Q: The target is the protein with UniProt accession O13629: MLEAVTNPKSSLATFSKQLNGLLQAKVVVCKSVNPYFNLALENYLYENSTAKHCLLLYTNSPSVIIGRNQNPWVEANVKLCRDNFVNIIRRKSGGGTVFHDFGNLNYSVLMNREEFSHTENASIMIQALRNLGVHARLNQRHDIVLAQSQRKISGSAYKISRNRCYHHGTMLLNSDLEGVREYLRSPSTGILSKGVSSTRSPVSNTKLLKAEFIKQVISCFLLHKSHSTTTKPLSKPRASSKRLYDIEPKSVITLEQNDLLGVPSILKAVNELQSWEWTFGQTPSFKQHLESTELSVSMDISVVHGRLEKVIFSTPNATLEHELSSIPWTGLCYESGFANTFLISGIHSKEAISILKWISDSI

The starting minibinder is: DPEEKALELAYKAFELLRKGDFDEAVRMLQDAIQTARDIGDKEMQAVALSALGLAYERLGDLQRAMDYLEQAIRVAEQTNDEWLIELIKYALEWVKKEQ

Predicted complex (target, then binder):
């Protein structure tokens, strides 16, 4: 690292000016592929942007994004994701689980509560698609689907508070639709969950070039918001749409993660989103029932805040049942392999070890 | 008492692993391994190495997890404790199975 040649006060003033410009931007294109940073940035802009409407565009490295109230052990193969460096992230908005990769574009429109519309941002996306020759429509679930095949190309969710909201979604451009299936296929059995379940729909890629779609989305967004007092929506593609983007280049900021390393609230949000307590600990309470006919045992598990609350064994062998019940299950993280530490401690009977192996193989 | 200290570190590390405090468990297990080496307790060394392997598995570092479990097996084989060897081999195969 070069020695610091800058005056600390000068560096602070430059950073404050850059941050103030960000908070006034109408469009932010983030180059980071770090999903924790991108979601933290979205929340930061949601809370602090002074623009009437702000469009955030970003792409994430391979990630499973679960909704605020979903159960990750129902929606995804958690261990497979971890083993393949696929992030699992709980977002702050509701809705179902999605997979992000380098082949999709994420969009988020941040606005004041009174500006919220379920359909307005979808109309902007549909116009951008139409301008590039993709015919799409909004269905009854508020998904964007291809007009011919009815296959889903964009889903969205929103967060609404007293004063602010955002409406965000994923546009499938060239995603690996075959590869995503394995990460979203939970191996778990016997879970009874009150969490929100995903409604899975057939999906398709638009096959658009990301750079061209970004240009059209920005153009359509800026044109639509500059005419927000008009009651007439744009009805057809405009030859000058790309030129609108060129006309307002200073209202569009391109951002990298390193530009915001000095913002404490973003760093705090990144740490929260990365935490086990947020991703897994915010899971709605659930139960699981497991049986082994071979070992003549069943196990009932209650999970609260991602941790075992209660574990009940049923087996004809009362001595074994007592031994298993004496294990301090309460407080353990619910995750694959949690029983392995009891197994290798070596203090349990051979019969109990057989049950511990079965648990390690089942969860 | 070095033997009491090594046992206390290992049991506390297992508790941390079960509660999800993996980074602290790793540090404590490294101390337990060194203490077990210093007193010549091969069984404790193998158990602590196994726990360290499981800690790295939970952290998502499967290569280190397998490396430490393999080390644990080699140390356990010096003890002639066939039960301990069997348990550590089971844990290694469990880590490999999810590949």
């Amino acid at each position: 690292m070069l020695e610091a040649v800058t005056n600390p006060k000068s560096s602070l003033a430059t950073f404050s000016k850059q941050l103030n410009g960000l908070l006034q931007a109408k469009v932010v294109v983030c180059k980071s592929v770090n999903p924790y940073f991108n979601l933290a940035l979205e929340n930061y802009l949601y809370e602090n942007s002074t623009a009437k409407h702000c469009l955030l565009l970003y792409t994430n490295s391979p990630s499973v994004i679960i909704g605020r109230n979903q159960n990750p052990w129902v929606e995804a193969n958690v261990k497979l994701c971890r083993d393949n460096f696929v992030n699992i992230i709980r977002r702050k908005s509701g809705g179902g689980t999605v997979f992000h990769d380098f082949g999709n574009l994420n969009y988020s429109v941040l606005m004041n509560r009174e500006e919220f519309s379920h359909t307005e941002n979808a109309s902007i996306m549909i116009q951008a698609l139409r301008n590039l020759g993709v015919h799409a429509r909004l269905n009854q679930r508020h998904d964007i689907v291809l007009a011919q095949s009815q296959r889903k190309i964009s889903g969205s969710a929103y967060k609404i508070s007293r004063n602010r909201c955002y409406h965000h979604g994923t546009m499938l451009l060239n995603s690996d639709l075959e590869g995503v299936r394995e990460y979203l296929r939970s191996p778990s059995t016997g879970i009874l969950s009150k969490g929100v379940s995903s409604t899975r729909s057939p999906v398709s890629n638009t096959k658009l070039l990301k750079a061209e779609f970004i240009k059209q989305v920005i153009s359509c967004f800026l044109l639509h918001k500059s005419h927000s007092t008009t009651t007439k929506p744009l009805s057809k593609p405009r030859a000058s749409s790309k030129r609108l983007y060129d006309i307002e280049p200073k209202s569009v900021i391109t951002l990298e993660q390193n530009d915001l390393l000095g913002v404490p609230s973003i760093l705090k949000a990144v740490n929260e989103l990365q935490s086990w307590e947020w991703t897994f600990g915010q899971t709605p309470s659930f139960k699981q029932h497991l049986e082994s006919t071979e070992l003549s045992v069943s196990m009932d598990i209650s999970v609260v805040h991602g941790r075992l609350e209660k574990v009940i064994f049923s087996t004809p062998n009362a001595t074994l049942e007592h031994e298993l019940s004496s294990i301090p299950w309460t407080g353990l993280c619910y995750e694959s392999g949690f029983a392995n530490t009891f197994l290798i401690s070596g203090i349990h009977s051979k019969e109990a070890i057989s049950i511990l192996k079965w648990i390690s193989d089942s969860i | 008492d070095p033997e009491e200290k090594a046992l206390e570190l290992a049991y506390k590390a297992f508790e941390l692993l079960r509660k999800g405090d993996f980074d602290e468990a790793v540090r404590m297990l490294q101390d337990a391994i060194q203490t077990a080496r210093d007193i010549g307790d091969k069984e404790m060394q193998a158990v602590a190495l196994s726990a360290l392997g499981l800690a790295y598995e939970r952290l998502g570092d499967l290569q280190r997890a397998m490396d430490y479990l393999e080390q644990a097996i080699r140390v356990a084989e010096q003890t002639n404790d066939e039960w301990l060897i069997e348990l550590i081999k089971y844990a290694l195969e469990w880590v490999k199975k999810e590949q």

A: All structures and binding outcomes here are predicted rather than measured.

Q: What does the binder replacement E98Q do?

A: It is slightly disfavored by the calculation, so the starting design stays. Glu98 rests against target Lys79, and Gln98 adds a hydrogen bond to it. However, binder Glu57 loses its salt bridge to that lysine, which may outweigh the addition.

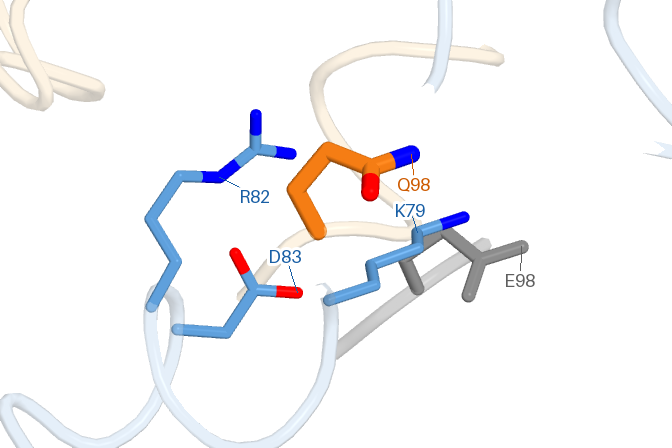
E98Q beside target Lys79, Arg82 and Asp83, with the old side chain gray, the new orange and target residues blue. Throughout, dashed lines are the polar contacts of just the one model drawn; the text counts only contacts that most of the models share.

Q: What about E15R/W83R?

A: The predicted effect is strongly negative, and the mutant is dropped. Binder Glu15 has no steady contact, while Trp83 lies against target Lys350 and Ile353. With both arginines, the binder cannot be placed reliably, and neither replacement can be blamed alone.

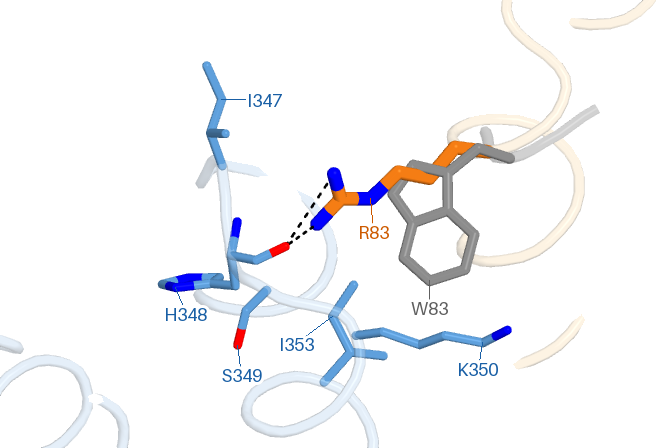
W83R near target His348, Lys350 and Ile353.

Q: And L7W/W83R/A91V?

A: This is a large predicted gain and becomes the running best. Binder Ala91 only grazes target Ile344, whereas Val91 sits against both Asn340 and Ile344, plausibly filling spare room. Arg83 keeps the contact with target Ile353, gives up Lys350 and hydrogen-bonds to the His348 backbone. Position 7 has no steady contact either way. The credit cannot be divided among the three.

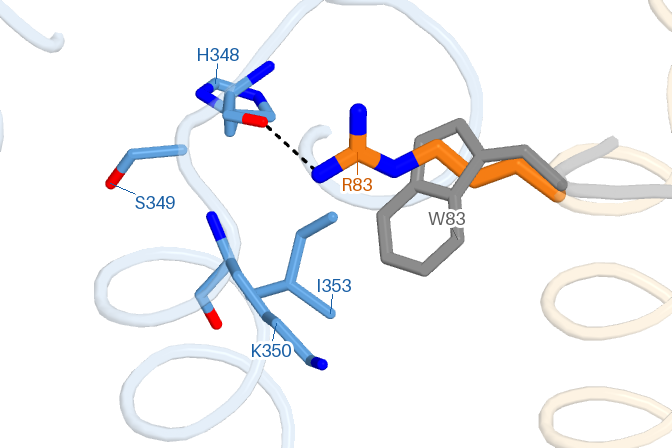
W83R with target His348, Ser349, Lys350 and Ile353.

Q: How does Y11E/R58W/V91A fare?

A: It is a far poorer predicted binder than the running best, with no dependable placement. The replacements remove binder Tyr11, which brushes target Ser345, along with Arg58's salt bridge to target Glu335 and the valine's packing. Which removal matters is unresolved.

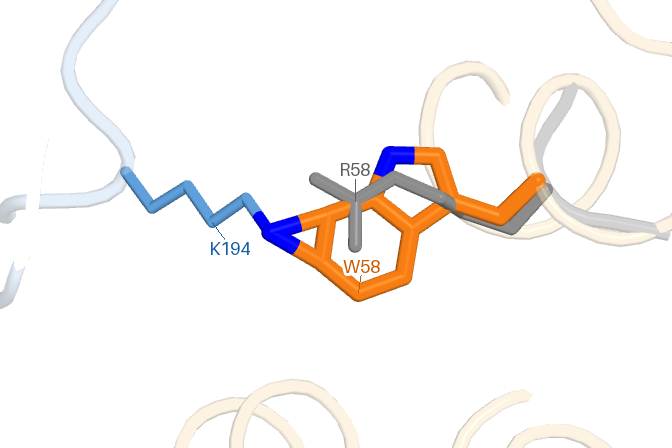
R58W near target Lys194, with the old binder superimposed on the new pose.

Q: What happens with Y11E/L17F/V91A?

A: A large predicted loss follows. Binder Phe17 gains contact with target Thr341, but binder Phe14 and Arg18 lose theirs, suggesting that the new ring crowds its neighbors. Ala91 scarcely reaches target Ile344, which may also contribute, and Glu11 has no steady partner.

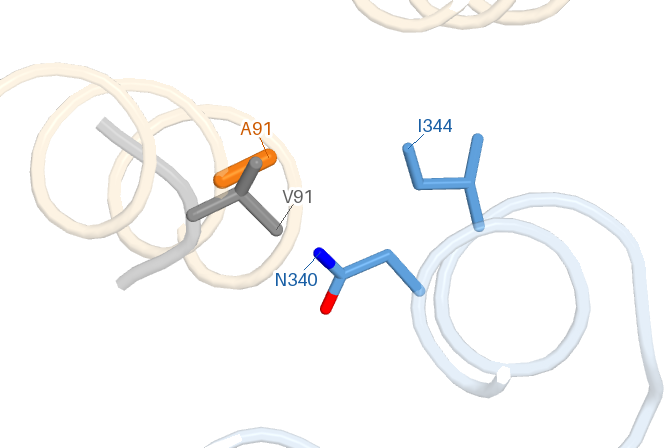
V91A beside target Asn340 and Ile344.

Q: And E57W/R58W/Y90E/Q99S?

A: It is predicted to be severely damaging, leaving no reliable binding arrangement. It removes Glu57's salt bridges to target Lys79 and Arg82, Arg58's to target Glu335, and the Gln99 side chain resting on target Lys79. Binder Tyr90 lies against target Leu343 and Lys357 and hydrogen-bonds to Asp361, which could repel a glutamate.

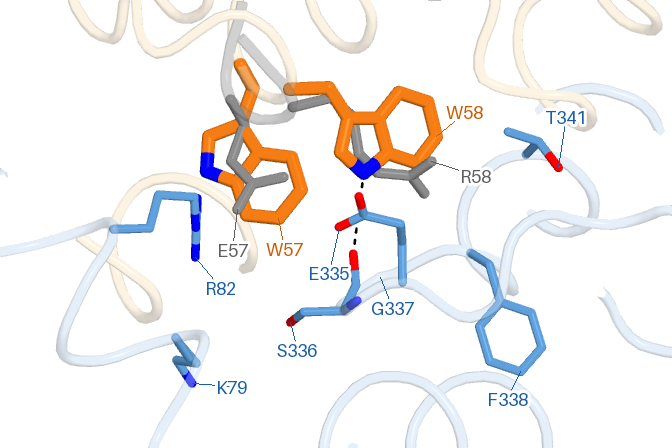
E57W and R58W near target Lys79, Arg82 and Glu335.

Q: What comes of R18Y/L62K/Y90Q/W94Q?

A: The calculation strongly disfavors it and finds no convincing placement. In the running best, Arg18 lies along target Leu332, Thr341 and Phe342, and Leu62 meets target Asp83. Trp94 covers target Lys79, Ser336, Gly337 and Ser360. Glutamines probably cannot replace the broad rings of Tyr90 and Trp94, though no replacement is isolated.

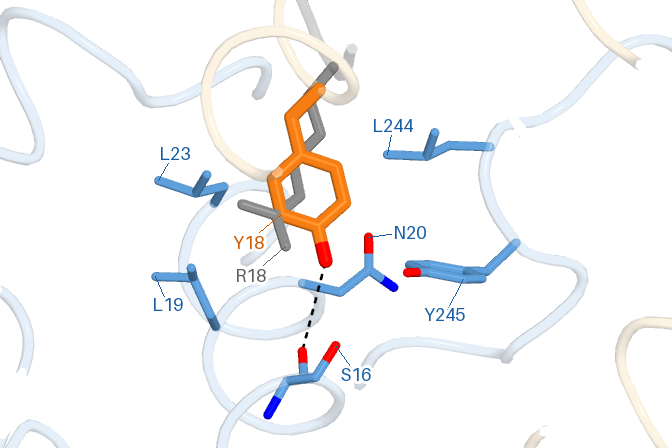
R18Y near target Leu19, Asn20 and Leu23, with the old binder superimposed on the new pose.

Q: How about W7R/A10L/Y11E/L17M?

A: The predicted effect is positive, making this the running best. Binder Met17 lightly touches target Thr341, where leucine has no steady contact, and Arg7, Leu10 and Glu11 have no lasting target partners. Elsewhere, Leu54 gains packing with target Ile344 and Leu87 with target Ile353, while Arg18 loses hydrogen bonds to target Cys333 and Thr341. The helices may settle differently, but the contacts offer no clear explanation.

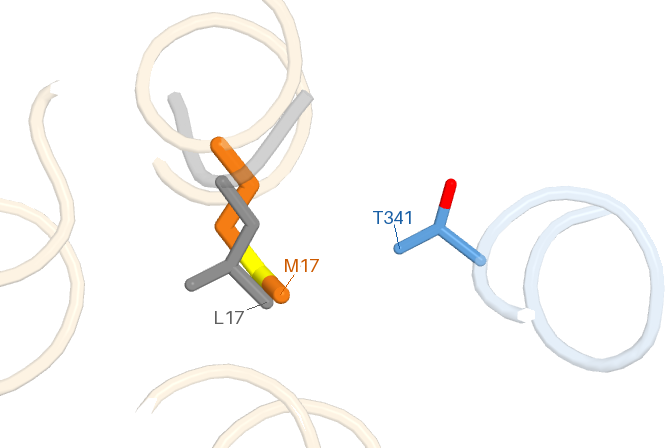
L17M beside target Thr341.

Q: What does S50A/L54F/V91L do?

A: It gives a poorer predicted binder and is set aside. Leu91 meets target Asn340 and Ile344 more fully than valine does. But Phe54 loses leucine's contact with that isoleucine, Ala50 touches it less than serine, and binder Leu87 leaves target Ile353. The rigid ring at 54 may fit less well.

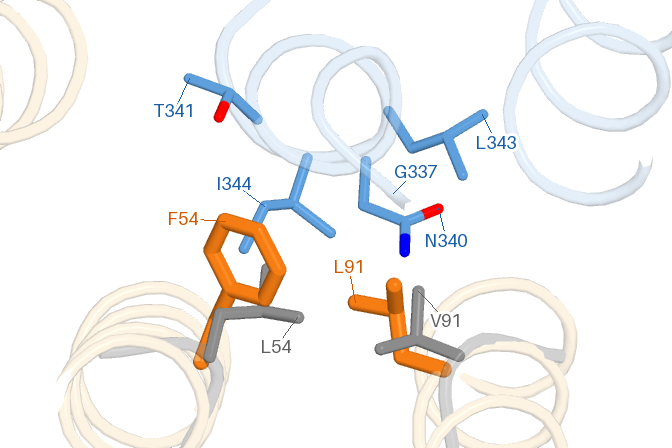
L54F and V91L near target Asn340, Thr341 and Ile344.

Q: And K19Q/V91L?

A: This is slightly favored by the calculation and becomes the running best. Binder Leu91 settles against target Asn340, which the shorter valine now only brushes, and Met17 rests more fully on target Thr341. Gln19 keeps lysine's backbone hydrogen bond to target Arg307, so leucine seems the likelier contributor.

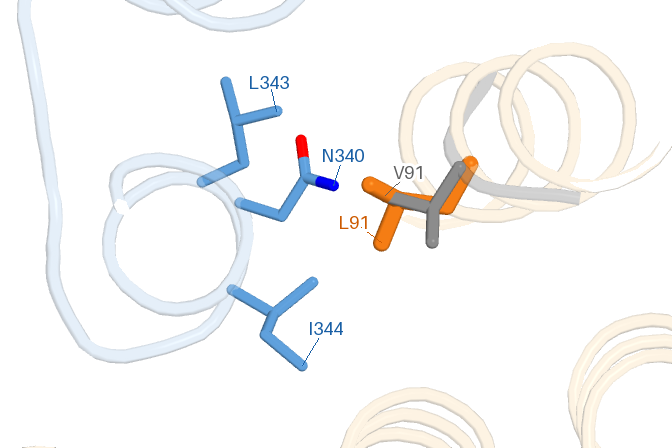
V91L beside target Asn340, Leu343 and Ile344.

Q: How does Q19K/S50A/R58Y compare?

A: It is predicted to be tolerated, without displacing the running best. Tyr58 trades arginine's salt bridge with target Glu335 for a hydrogen bond to the target's Gly337 backbone. Binder Lys97 gains a salt bridge to target Asp361, perhaps compensating. Contacts at positions 19 and 50 are unchanged.

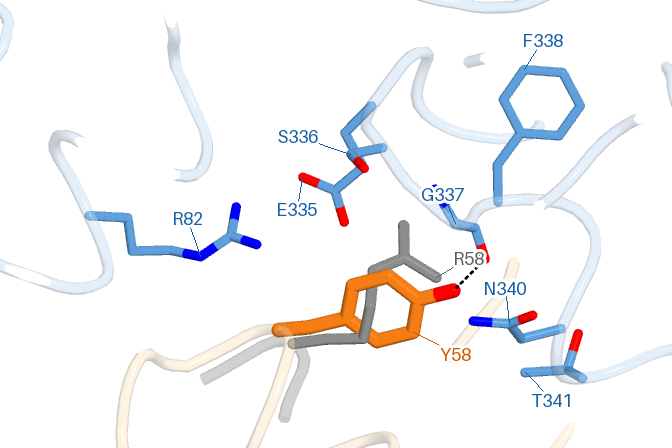
R58Y near target Glu335, Ser336 and Gly337.

Q: What about Q19K/S50A/L84F?

A: The predicted effect is neutral, so the running best stays. Binder Phe84 reaches target Ile344, unlike leucine, and Ala50 also rests there, but Leu62 leaves target Asp83 and Leu87 leaves target Leu343. These shifts may cancel. Lys19 retains the backbone bond to target Arg307.

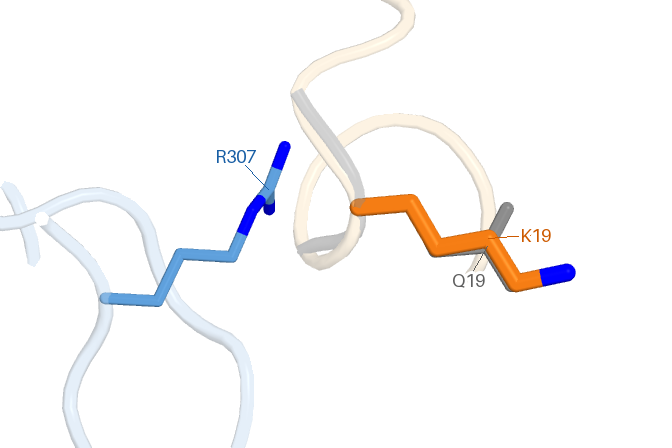
Q19K beside target Arg307.

Q: And L91W?

A: The calculation strongly disfavors it. Trp91 hydrogen-bonds to target Asn340 and extends leucine's packing to target Leu343 and Ile344. Yet binder Leu54 loses contact with target Asn340 and Thr341, suggesting that the bulky ring props the neighboring helix away.

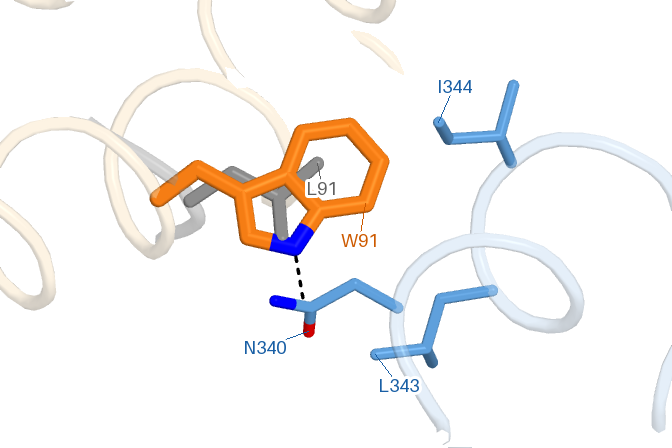
L91W with target Asn340, Leu343 and Ile344.

Q: What does F22Y/S50A do?

A: Predicted binding is about the same, and the mutant is not kept. Binder Phe22 has no steady contact, whereas Tyr22 hydrogen-bonds to target Glu335, perhaps merely replacing a bond to water. Ala50 grazes target Ile344, as serine does.

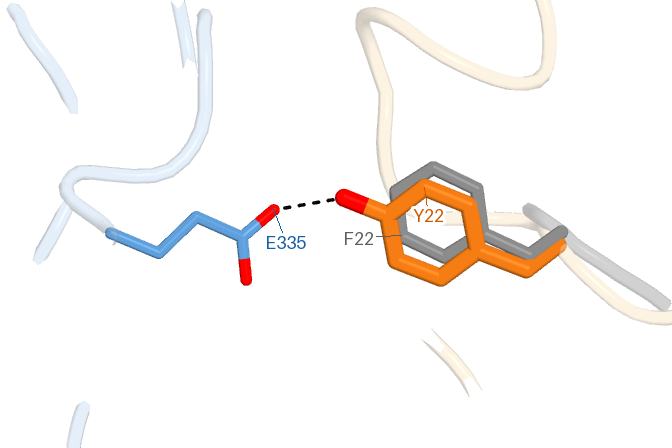
F22Y beside target Glu335.

Q: Which design is best overall?

A: The one carrying L7R/A10L/Y11E/L17M/K19Q/W83R/A91L, a far better predicted binder than the start: DPEEKARELLEKAFELMRQGDFDEAVRMLQDAIQTARDIGDKEMQAVALSALGLAYERLGDLQRAMDYLEQAIRVAEQTNDERLIELIKYLLEWVKKEQ

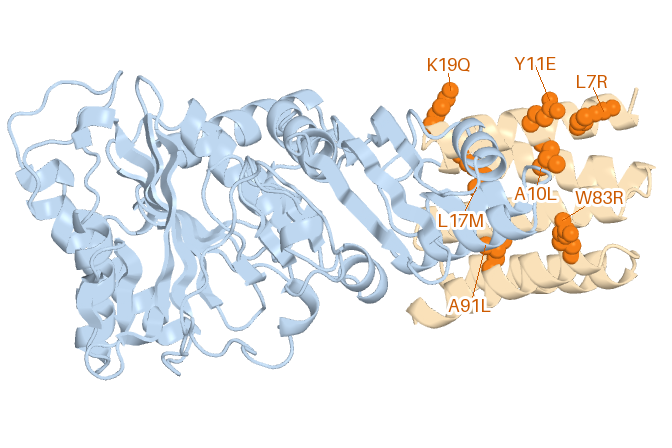
The whole final complex, target pale blue and binder pale orange, with side chains that differ from the start as orange spheres.

Q: What does this target want from a binder?

A: The predictions favor medium-sized nonpolar side chains over target Asn340, Thr341, Leu343 and Ile344: binder Leu54, Leu87, Met17, and leucine or valine at 91, with Phe14 alongside. Around these, favored designs keep the aromatic Tyr90 and Trp94, which both pack and hydrogen-bond, the long Arg18 against target Leu332 and Phe342, and the acidic Glu57 facing target Lys79 and Arg82. Arg83 reaches the target backbone, and Arg58 pairs with target Glu335, although tyrosine is tolerated at 58.

The predictions argue most directly against tryptophan at 91. Less certainly, because the evidence comes from combined replacements, they disfavor alanine at 91, phenylalanine at 17 or 54, tryptophan at 58, and removing the rings at 90 and 94. An added contact appears to offer little when it costs a neighbor its own.